# Mutational analysis of an antibody Fv against a bacterial protein

The target was a gamma-butyrobetaine hydroxylase-like N-terminal domain-containing protein from the Bacteroidota/Chlorobiota group.

Target sequence: MEPIEITKIDGDKLKITWLDGFVSVISLKDLRDNCPCASCQGEQVGFKKFEPLKLDVIKPGTYEIDSIEPVGNYAIQIIWKDGHDTGIYSFEYLRQVMEKFGTKI

Starting Fv, with heavy (H:) and light (L:) chains each numbered sequentially: VH: QVQLVQSGAEVKKPGASVKVSCKASGYTSTDGPINWVRQATGQGLEWMGWIDEDSEKTGYAQKFQGRVTMTRNTSISTAYMELSSLRSEDTAVYYCARPKYWFSPNQFAYWGQGTTVTVSS VL: QSVLTQPPSVSAAPGQKVTISCSGSSSNIGVFSVSWYQQLPGTAPKLLIYDDNERPSGIPDRFSGSKSGTSATLGITGLQTGDEADYYCGTADLYENRPAVFGGGTKLTVL

Here is the predicted structure of the unmutated complex.
Amino acid sequence: MEPIEITKIDGDKLKITWLDGFVSVISLKDLRDNCPCASCQGEQVGFKKFEPLKLDVIKPGTYEIDSIEPVGNYAIQIIWKDGHDTGIYSFEYLRQVMEKFGTKI
Amino acid sequence: QVQLVQSGAEVKKPGASVKVSCKASGYTSTDGPINWVRQATGQGLEWMGWIDEDSEKTGYAQKFQGRVTMTRNTSISTAYMELSSLRSEDTAVYYCARPKYWFSPNQFAYWGQGTTVTVSS
Amino acid sequence: QSVLTQPPSVSAAPGQKVTISCSGSSSNIGVFSVSWYQQLPGTAPKLLIYDDNERPSGIPDRFSGSKSGTSATLGITGLQTGDEADYYCGTADLYENRPAVFGGGTKLTVL
């Protein structure tokens, strides 16, 4: 299932409309906090588990989108205004994030 | 800055074809498809279709399927809309329009100046 | 072929407020964002509101948009004679080729 419209609302949220008619709104904070890249998700290295970095100090642009780029026909890359650009959200993962952390419309 | 400049006015006979061009500047790889919208005198806006600039895929309004062909020439940043088997009711101003972002493809931030096509019997 | 319903005309005096409604359905306004376009006489349409309630740079805050369910509203306060124009709502529809759909337009007269 793929997104067919992505819009920013109220300056701090994204609304995504999907081909099946599902619509959900997520805060940019929740979207950023669920970035799928290794540094944001944390990884198990050997027998150690790394917690994702949780920042008490917000850099300018951390929760502001610079651009959204297509990646093939299966994902998007979100480029944030703080320079973070390593998050590739597959449509499958993005749907899970929207269902889990978004508010249905 | 994105600018869309269209070809000049056309006068055609019924049964003929017209080909309108739309030259764009300021394109980026994340821009959405070029859309064509027409407006008869004193009437509302009517969507005709889109052409994707990268893949050349098209999507036409049902009303125009079989009569409209949208193409492009990327070397000169120009899109074309050709409408065949013209009738008097095809008399309208034809606009090209483009969204700012591919992910919001129906929010037309940029419009050409319009091309008047007159079909006189 | 107006998929979205707008009043054909509205009028008010300079300095007053008007609203323009746009009625659609669950396959268009219900799932897609609404845009509003201003068309001054003899000119191409101009994007006035996008994403239901956002203004492009250069559009004054006396223009506002809102959406509830399958309906959208354009609000204009502090009317000026230069606001005389046709106003169109637009959105997409869950249909083959995801067409753009527009309202029939509303002529605003400032008296």

All structures and binding effects, however plausible, were computed rather than measured.

## 1. H:Lys57→Arg, L:Ser33→Thr and L:Tyr95→Gly

Relative to the starting design, these three mutations improved predicted binding and were carried forward. L:Ser33 had hydrogen-bonded to target Glu5, Thr7 and Lys15. Threonine kept only the bonds to Glu5 but packed against Glu5 and Thr7, plausibly through its extra methyl group. Elsewhere, H:Ser104 lost its hydrogen bond to the target Ile6 backbone. The other two mutated positions made no steady contact before or after, and no single mutation could be credited.

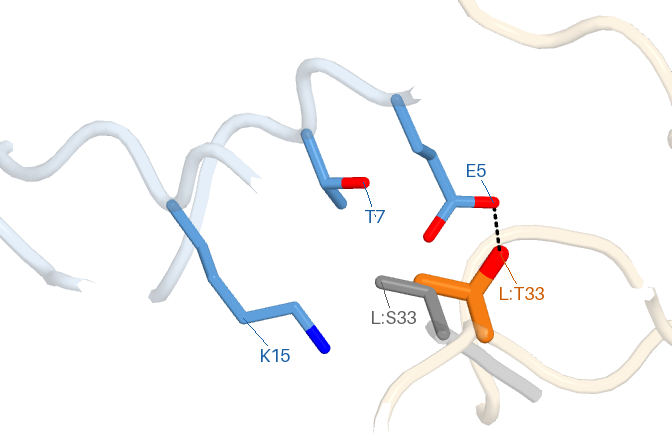
L:Ser33→Thr, with the old side chain in gray, the new one in orange, and target Glu5, Thr7 and Lys15 in blue. In every panel, a dashed line is a polar contact in that particular model; the discussion ignores those that don't recur across predictions.

## 2. H:Thr30→Tyr, H:Trp102→Pro and L:Phe32→Ser

This variant had far lower predicted affinity than the running best and could not be placed reliably on the target. H:Trp102 had rested against target Glu69, Pro70 and Ile76, and L:Phe32 against Ile4, Glu5 and Thr17, whereas H:Thr30 had only grazed the surface. Removing two aromatic side chains from the interface was a likely cause.

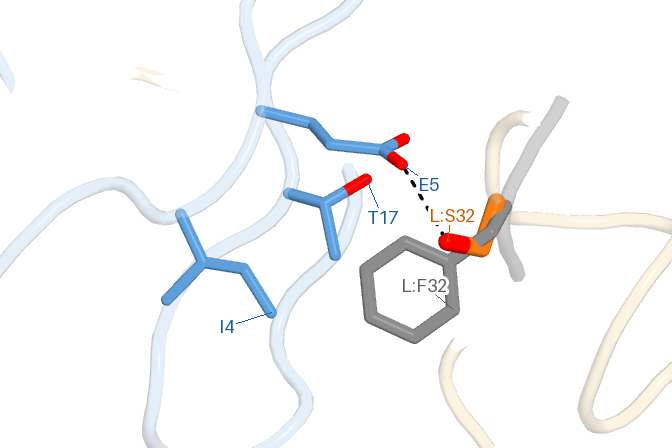
L:Phe32→Ser beside target Ile4, Glu5 and Thr17.

## 3. H:Phe103→Ile

Against the running best, H:Phe103→Ile was predicted to make a much poorer binder. This CDR-H3 phenylalanine had packed against target Ile6 and Ile68 and shared a backbone hydrogen bond with Ile6. Isoleucine gave no dependable binding pose, suggesting that hydrophobicity alone could not replace the reach and flat shape of the ring.

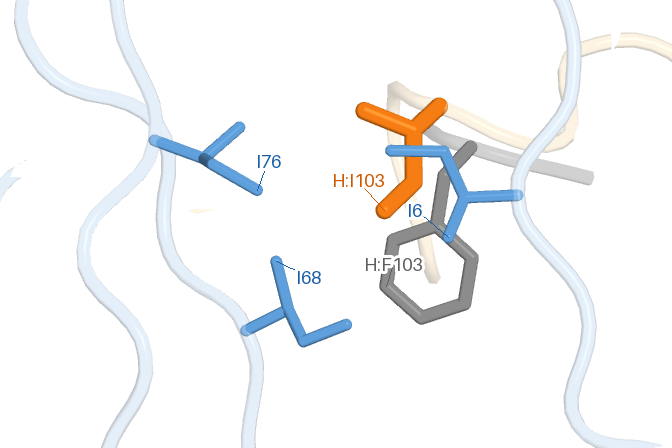
H:Phe103→Ile beside target Ile6, Ile68 and Ile76.

## 4. L:Asp93→Glu

The computed effect of L:Asp93→Glu on binding was positive, and the mutation was retained. Neither residue contacted the target steadily. However, H:Arg57 gained a salt bridge with target Glu2, while L:Arg98 lost its packing against target Ile4. Any benefit of the longer acidic side chain was therefore probably indirect.

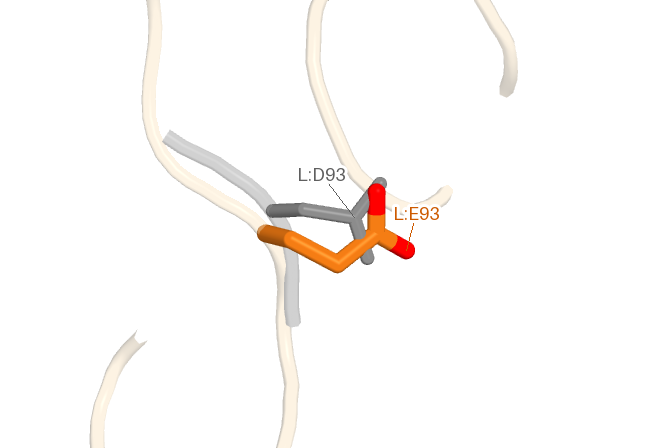
L:Asp93→Glu, with no target residue close enough to be drawn.

## 5. H:Thr30→Asn, L:Phe32→His and L:Asp51→Ser

With these mutations, predicted binding deteriorated sharply relative to the running best, and no convincing complex emerged. Histidine put a smaller, more polar ring where L:Phe32 had covered target Ile4, Glu5 and Thr17. L:Asp51 had leaned on target Thr7, and H:Thr30 had brushed Glu69. Disrupted light-chain packing was plausible, but the contributions could not be separated.

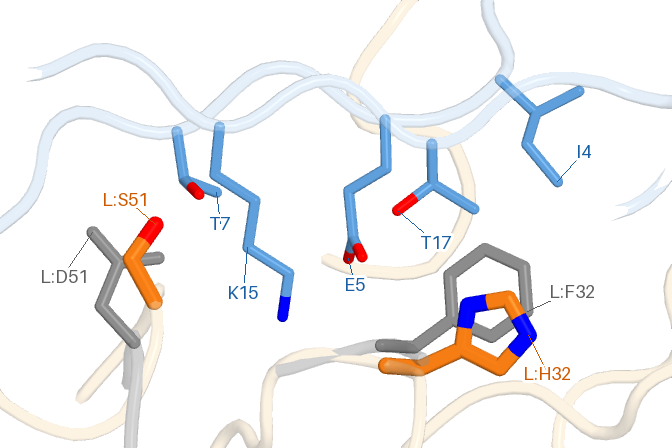
L:Phe32→His and L:Asp51→Ser beside target Ile4, Glu5, Thr7, Lys15 and Thr17.

## 6. H:Trp102→Tyr

The H:Trp102→Tyr variant had higher predicted affinity and became the running best. Tyrosine stayed against target Pro70 but gave up tryptophan's packing with Ile76 and hydrogen bond to the Ile68 backbone. Meanwhile, neighbouring H:Phe103 gained contacts with target Pro3, Pro70 and Ile76. The smaller ring may have let that phenylalanine settle more fully into the hydrophobic patch.

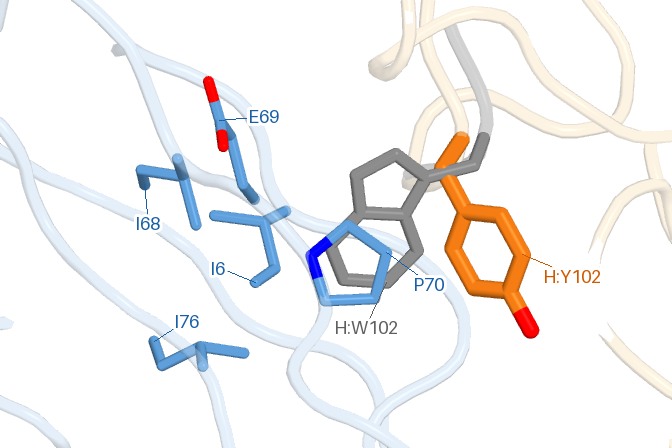
H:Trp102→Tyr beside target Ile6, Ile68, Glu69, Pro70 and Ile76.

## 7. L:Leu94→Val

L:Leu94→Val was predicted to leave binding about level with the running best and was not adopted. Both side chains lay against target Gly21, although L:Asp51 lost its contact with target Thr7. A shorter aliphatic residue apparently sufficed here.

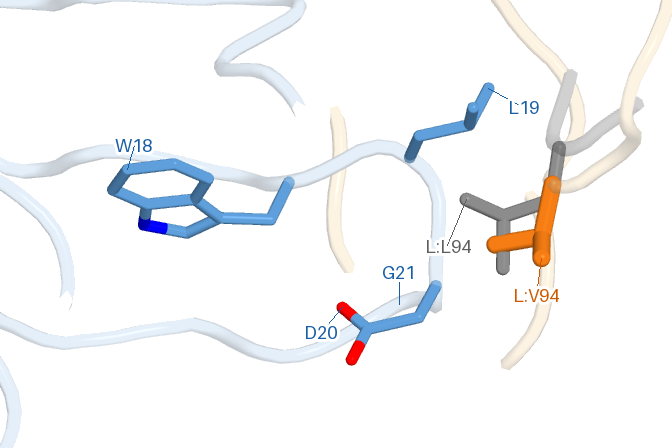
L:Leu94→Val beside target Trp18, Leu19, Asp20 and Gly21.

## 8. H:Ser104→Asn, L:Phe32→Asn and L:Asn97→Thr

The modelled effect of this combination on binding was strongly negative, and its pose was uncertain. Beforehand, H:Ser104 had lightly touched target Ile6, and L:Asn97 had no steady partner. Removing the L:Phe32 ring from target Ile4, Glu5 and Thr17 was the most obvious loss, though this trial did not isolate it.

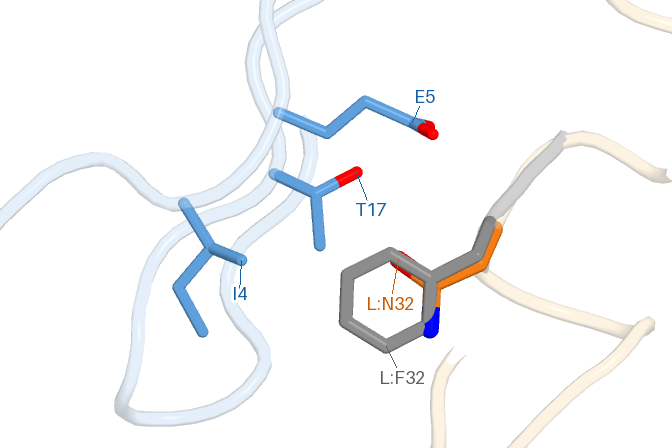
L:Phe32→Asn, laid onto the earlier design's pose, beside target Ile4, Glu5 and Thr17.

## 9. L:Phe32→Asn

With L:Phe32→Asn alone, predicted binding deteriorated relative to the running best. Asparagine only skimmed target Ile4, Glu5 and Thr17, consistent with a small polar side chain being unable to cover these strand residues as phenylalanine had. The decline was milder than in trial 8, implying that one or both of the other mutations there had added harm.

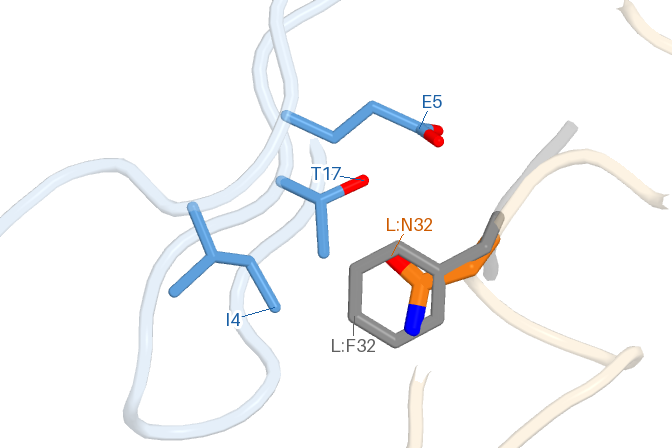
L:Phe32→Asn beside target Ile4, Glu5 and Thr17.

## 10. H:Tyr101→Ile, H:Ser104→Asn and L:Leu94→Val

This variant's predicted affinity was far below that of the running best. H:Ile101 lost tyrosine's marginal contact with target Ile6, while H:Asn104 gained a hydrogen bond to the Ile6 backbone. L:Val94 left target Gly21 and just reached Leu19. Packing also disappeared between L:Val31 and target Thr17, and between L:Asp51 and target Thr7. Since L:Leu94→Val alone had been tolerated, the heavy-chain mutations were the likelier cause.

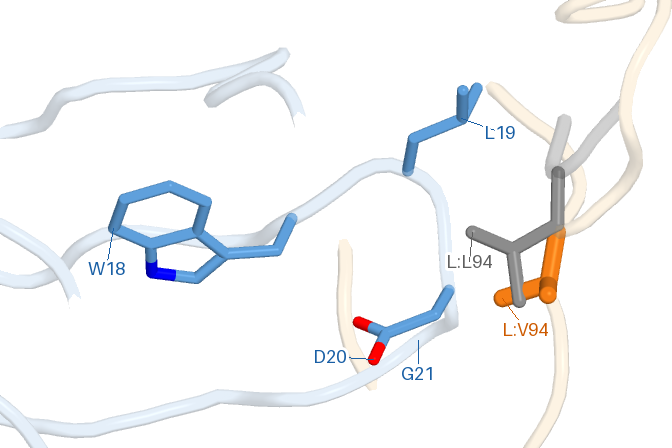
L:Leu94→Val near target Trp18, Leu19, Asp20 and Gly21.

## 11. H:Tyr101→Ile, L:Phe32→Asn and L:Ala92→Gly

These mutations were predicted to yield a much poorer binder than the running best, with no trustworthy pose. They removed the L:Phe32 ring, already shown to matter, and the tyrosine that had grazed target Ile6. L:Ala92 had made no steady target contact, although glycine could have loosened CDR-L3.

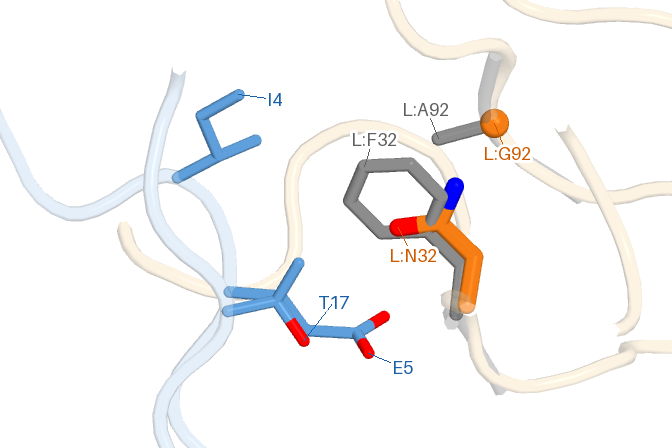
L:Phe32→Asn and L:Ala92→Gly, laid onto the earlier design's pose, with target Ile4, Glu5 and Thr17.

## 12. H:Ser104→Asn

The predicted effect of H:Ser104→Asn alone on binding was strongly negative. Where serine had scarcely touched target Ile6, asparagine again hydrogen-bonded to its backbone. Yet H:Phe103 lost its packing with target Pro3, L:Val31 its packing with Thr17, and L:Arg98 a salt bridge with Glu2. Accommodating the larger side chain may have shifted both chains, costing more than the new bond supplied.

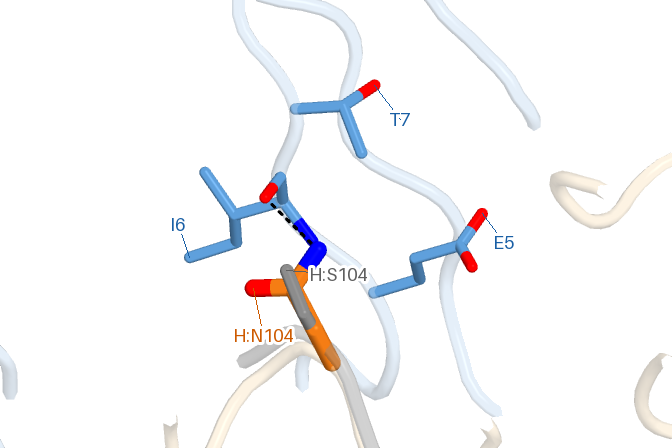
H:Ser104→Asn beside target Glu5, Ile6 and Thr7.

## 13. H:Asn106→His, H:Gln107→Ala and L:Phe32→Asn

Relative to the running best, predicted binding fell steeply with these mutations, and no reliable complex was obtained. H:Asn106 had only brushed target Glu5, and H:Gln107 had no persistent contact. The decline exceeded that from losing the L:Phe32 packing alone, so the heavy-chain mutations may have disturbed the shape of CDR-H3.

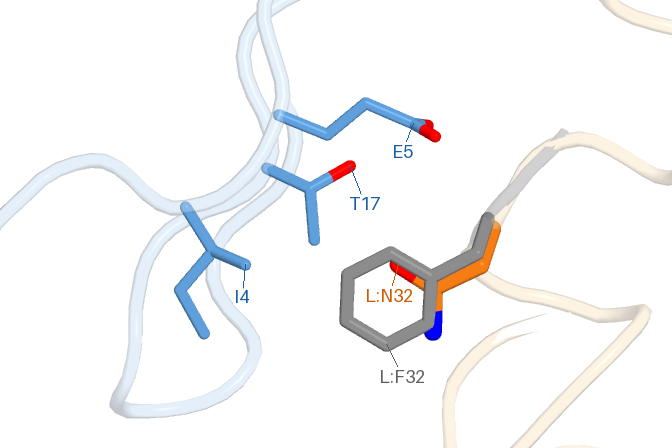
L:Phe32→Asn, laid onto the earlier design's pose, near target Ile4, Glu5 and Thr17.

## 14. H:Phe103→Val, L:Phe32→Lys and L:Asp51→His

This variant had far lower computed affinity than the running best and no well-defined placement. Valine was probably too short to replace H:Phe103 across target Pro3, Ile6, Ile68, Pro70 and Ile76. Lysine exchanged the L:Phe32 ring for a flexible, charged chain, and histidine replaced a packing partner of target Thr7. Any of these could have contributed.

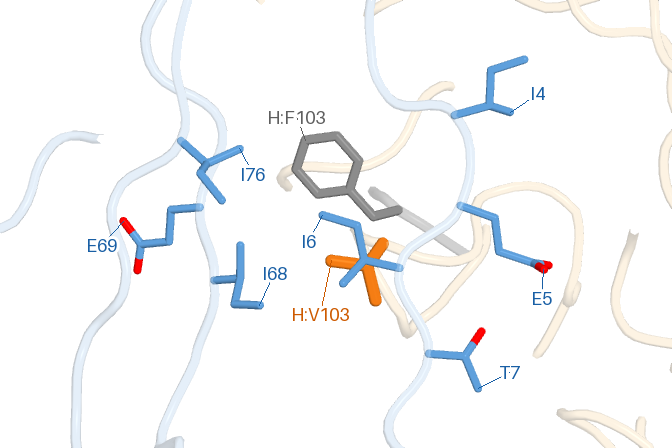
H:Phe103→Val, laid onto the earlier design's pose, among target residues including Ile6, Ile68 and Ile76.

## 15. H:Tyr102→Phe

Against the running best, H:Tyr102→Phe was predicted to give a far poorer binder. Both rings packed against target Pro70, but the salt bridge between H:Arg57 and target Glu2 was lost. The tyrosine hydroxyl had no identified target partner, so the contacts did not explain the size of the decline.

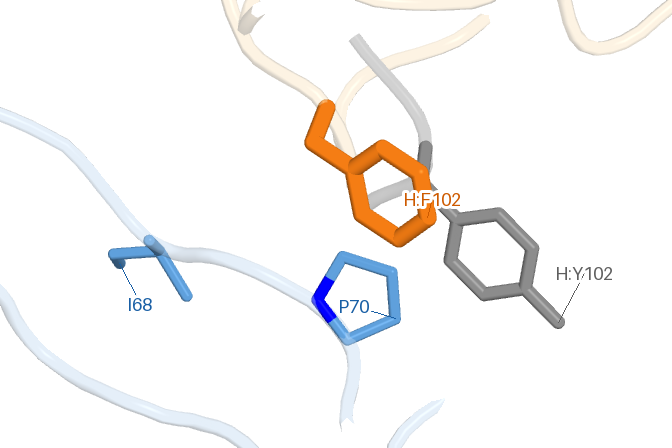
H:Tyr102→Phe beside target Ile68 and Pro70.

## The final design and the target's preferences

The best design overall came from trial 6 and carried H:Lys57→Arg, H:Trp102→Tyr, L:Ser33→Thr, L:Asp93→Glu and L:Tyr95→Gly. It was predicted to bind far better than the starting Fv, and its interface was modelled with confidence.

Final sequence: VH: QVQLVQSGAEVKKPGASVKVSCKASGYTSTDGPINWVRQATGQGLEWMGWIDEDSERTGYAQKFQGRVTMTRNTSISTAYMELSSLRSEDTAVYYCARPKYYFSPNQFAYWGQGTTVTVSS VL: QSVLTQPPSVSAAPGQKVTISCSGSSSNIGVFTVSWYQQLPGTAPKLLIYDDNERPSGIPDRFSGSKSGTSATLGITGLQTGDEADYYCGTAELGENRPAVFGGGTKLTVL

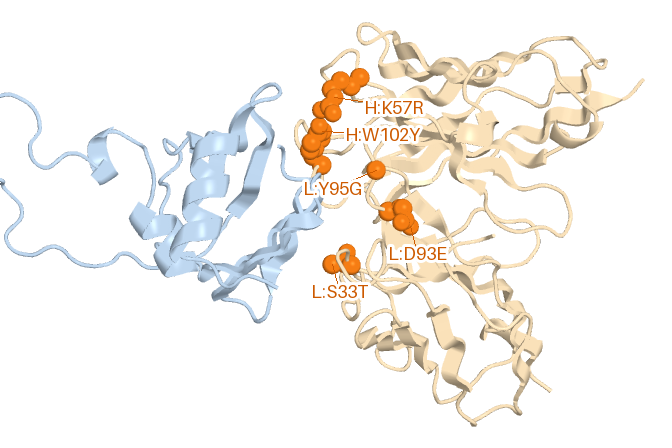
The final complex, with the target in pale blue, the binder in pale orange and side chains differing from the start as orange spheres.

The predictions favored two aromatic anchors: H:Phe103 on the hydrophobic patch around target Ile6, Ile68 and Ile76, and L:Phe32 across target Ile4, Glu5 and Thr17. Beside target Pro70, H:Tyr102 was preferred to both tryptophan and phenylalanine. Backbone hydrogen bonds joined H:Phe103, L:Val31 and L:Thr33 to target Ile6, Thr17 and Glu5, respectively. H:Arg57 and L:Arg98 supplied positive charge at target Glu2, although neither they nor L:Thr33 were tested alone.

The predictions also favored keeping serine at H:104 and glutamate at L:93, and accepted leucine or valine at L:94. They argued against replacing either anchor with an aliphatic or polar residue, and against asparagine at H:104, whose added hydrogen bond came with lost contacts elsewhere in the interface.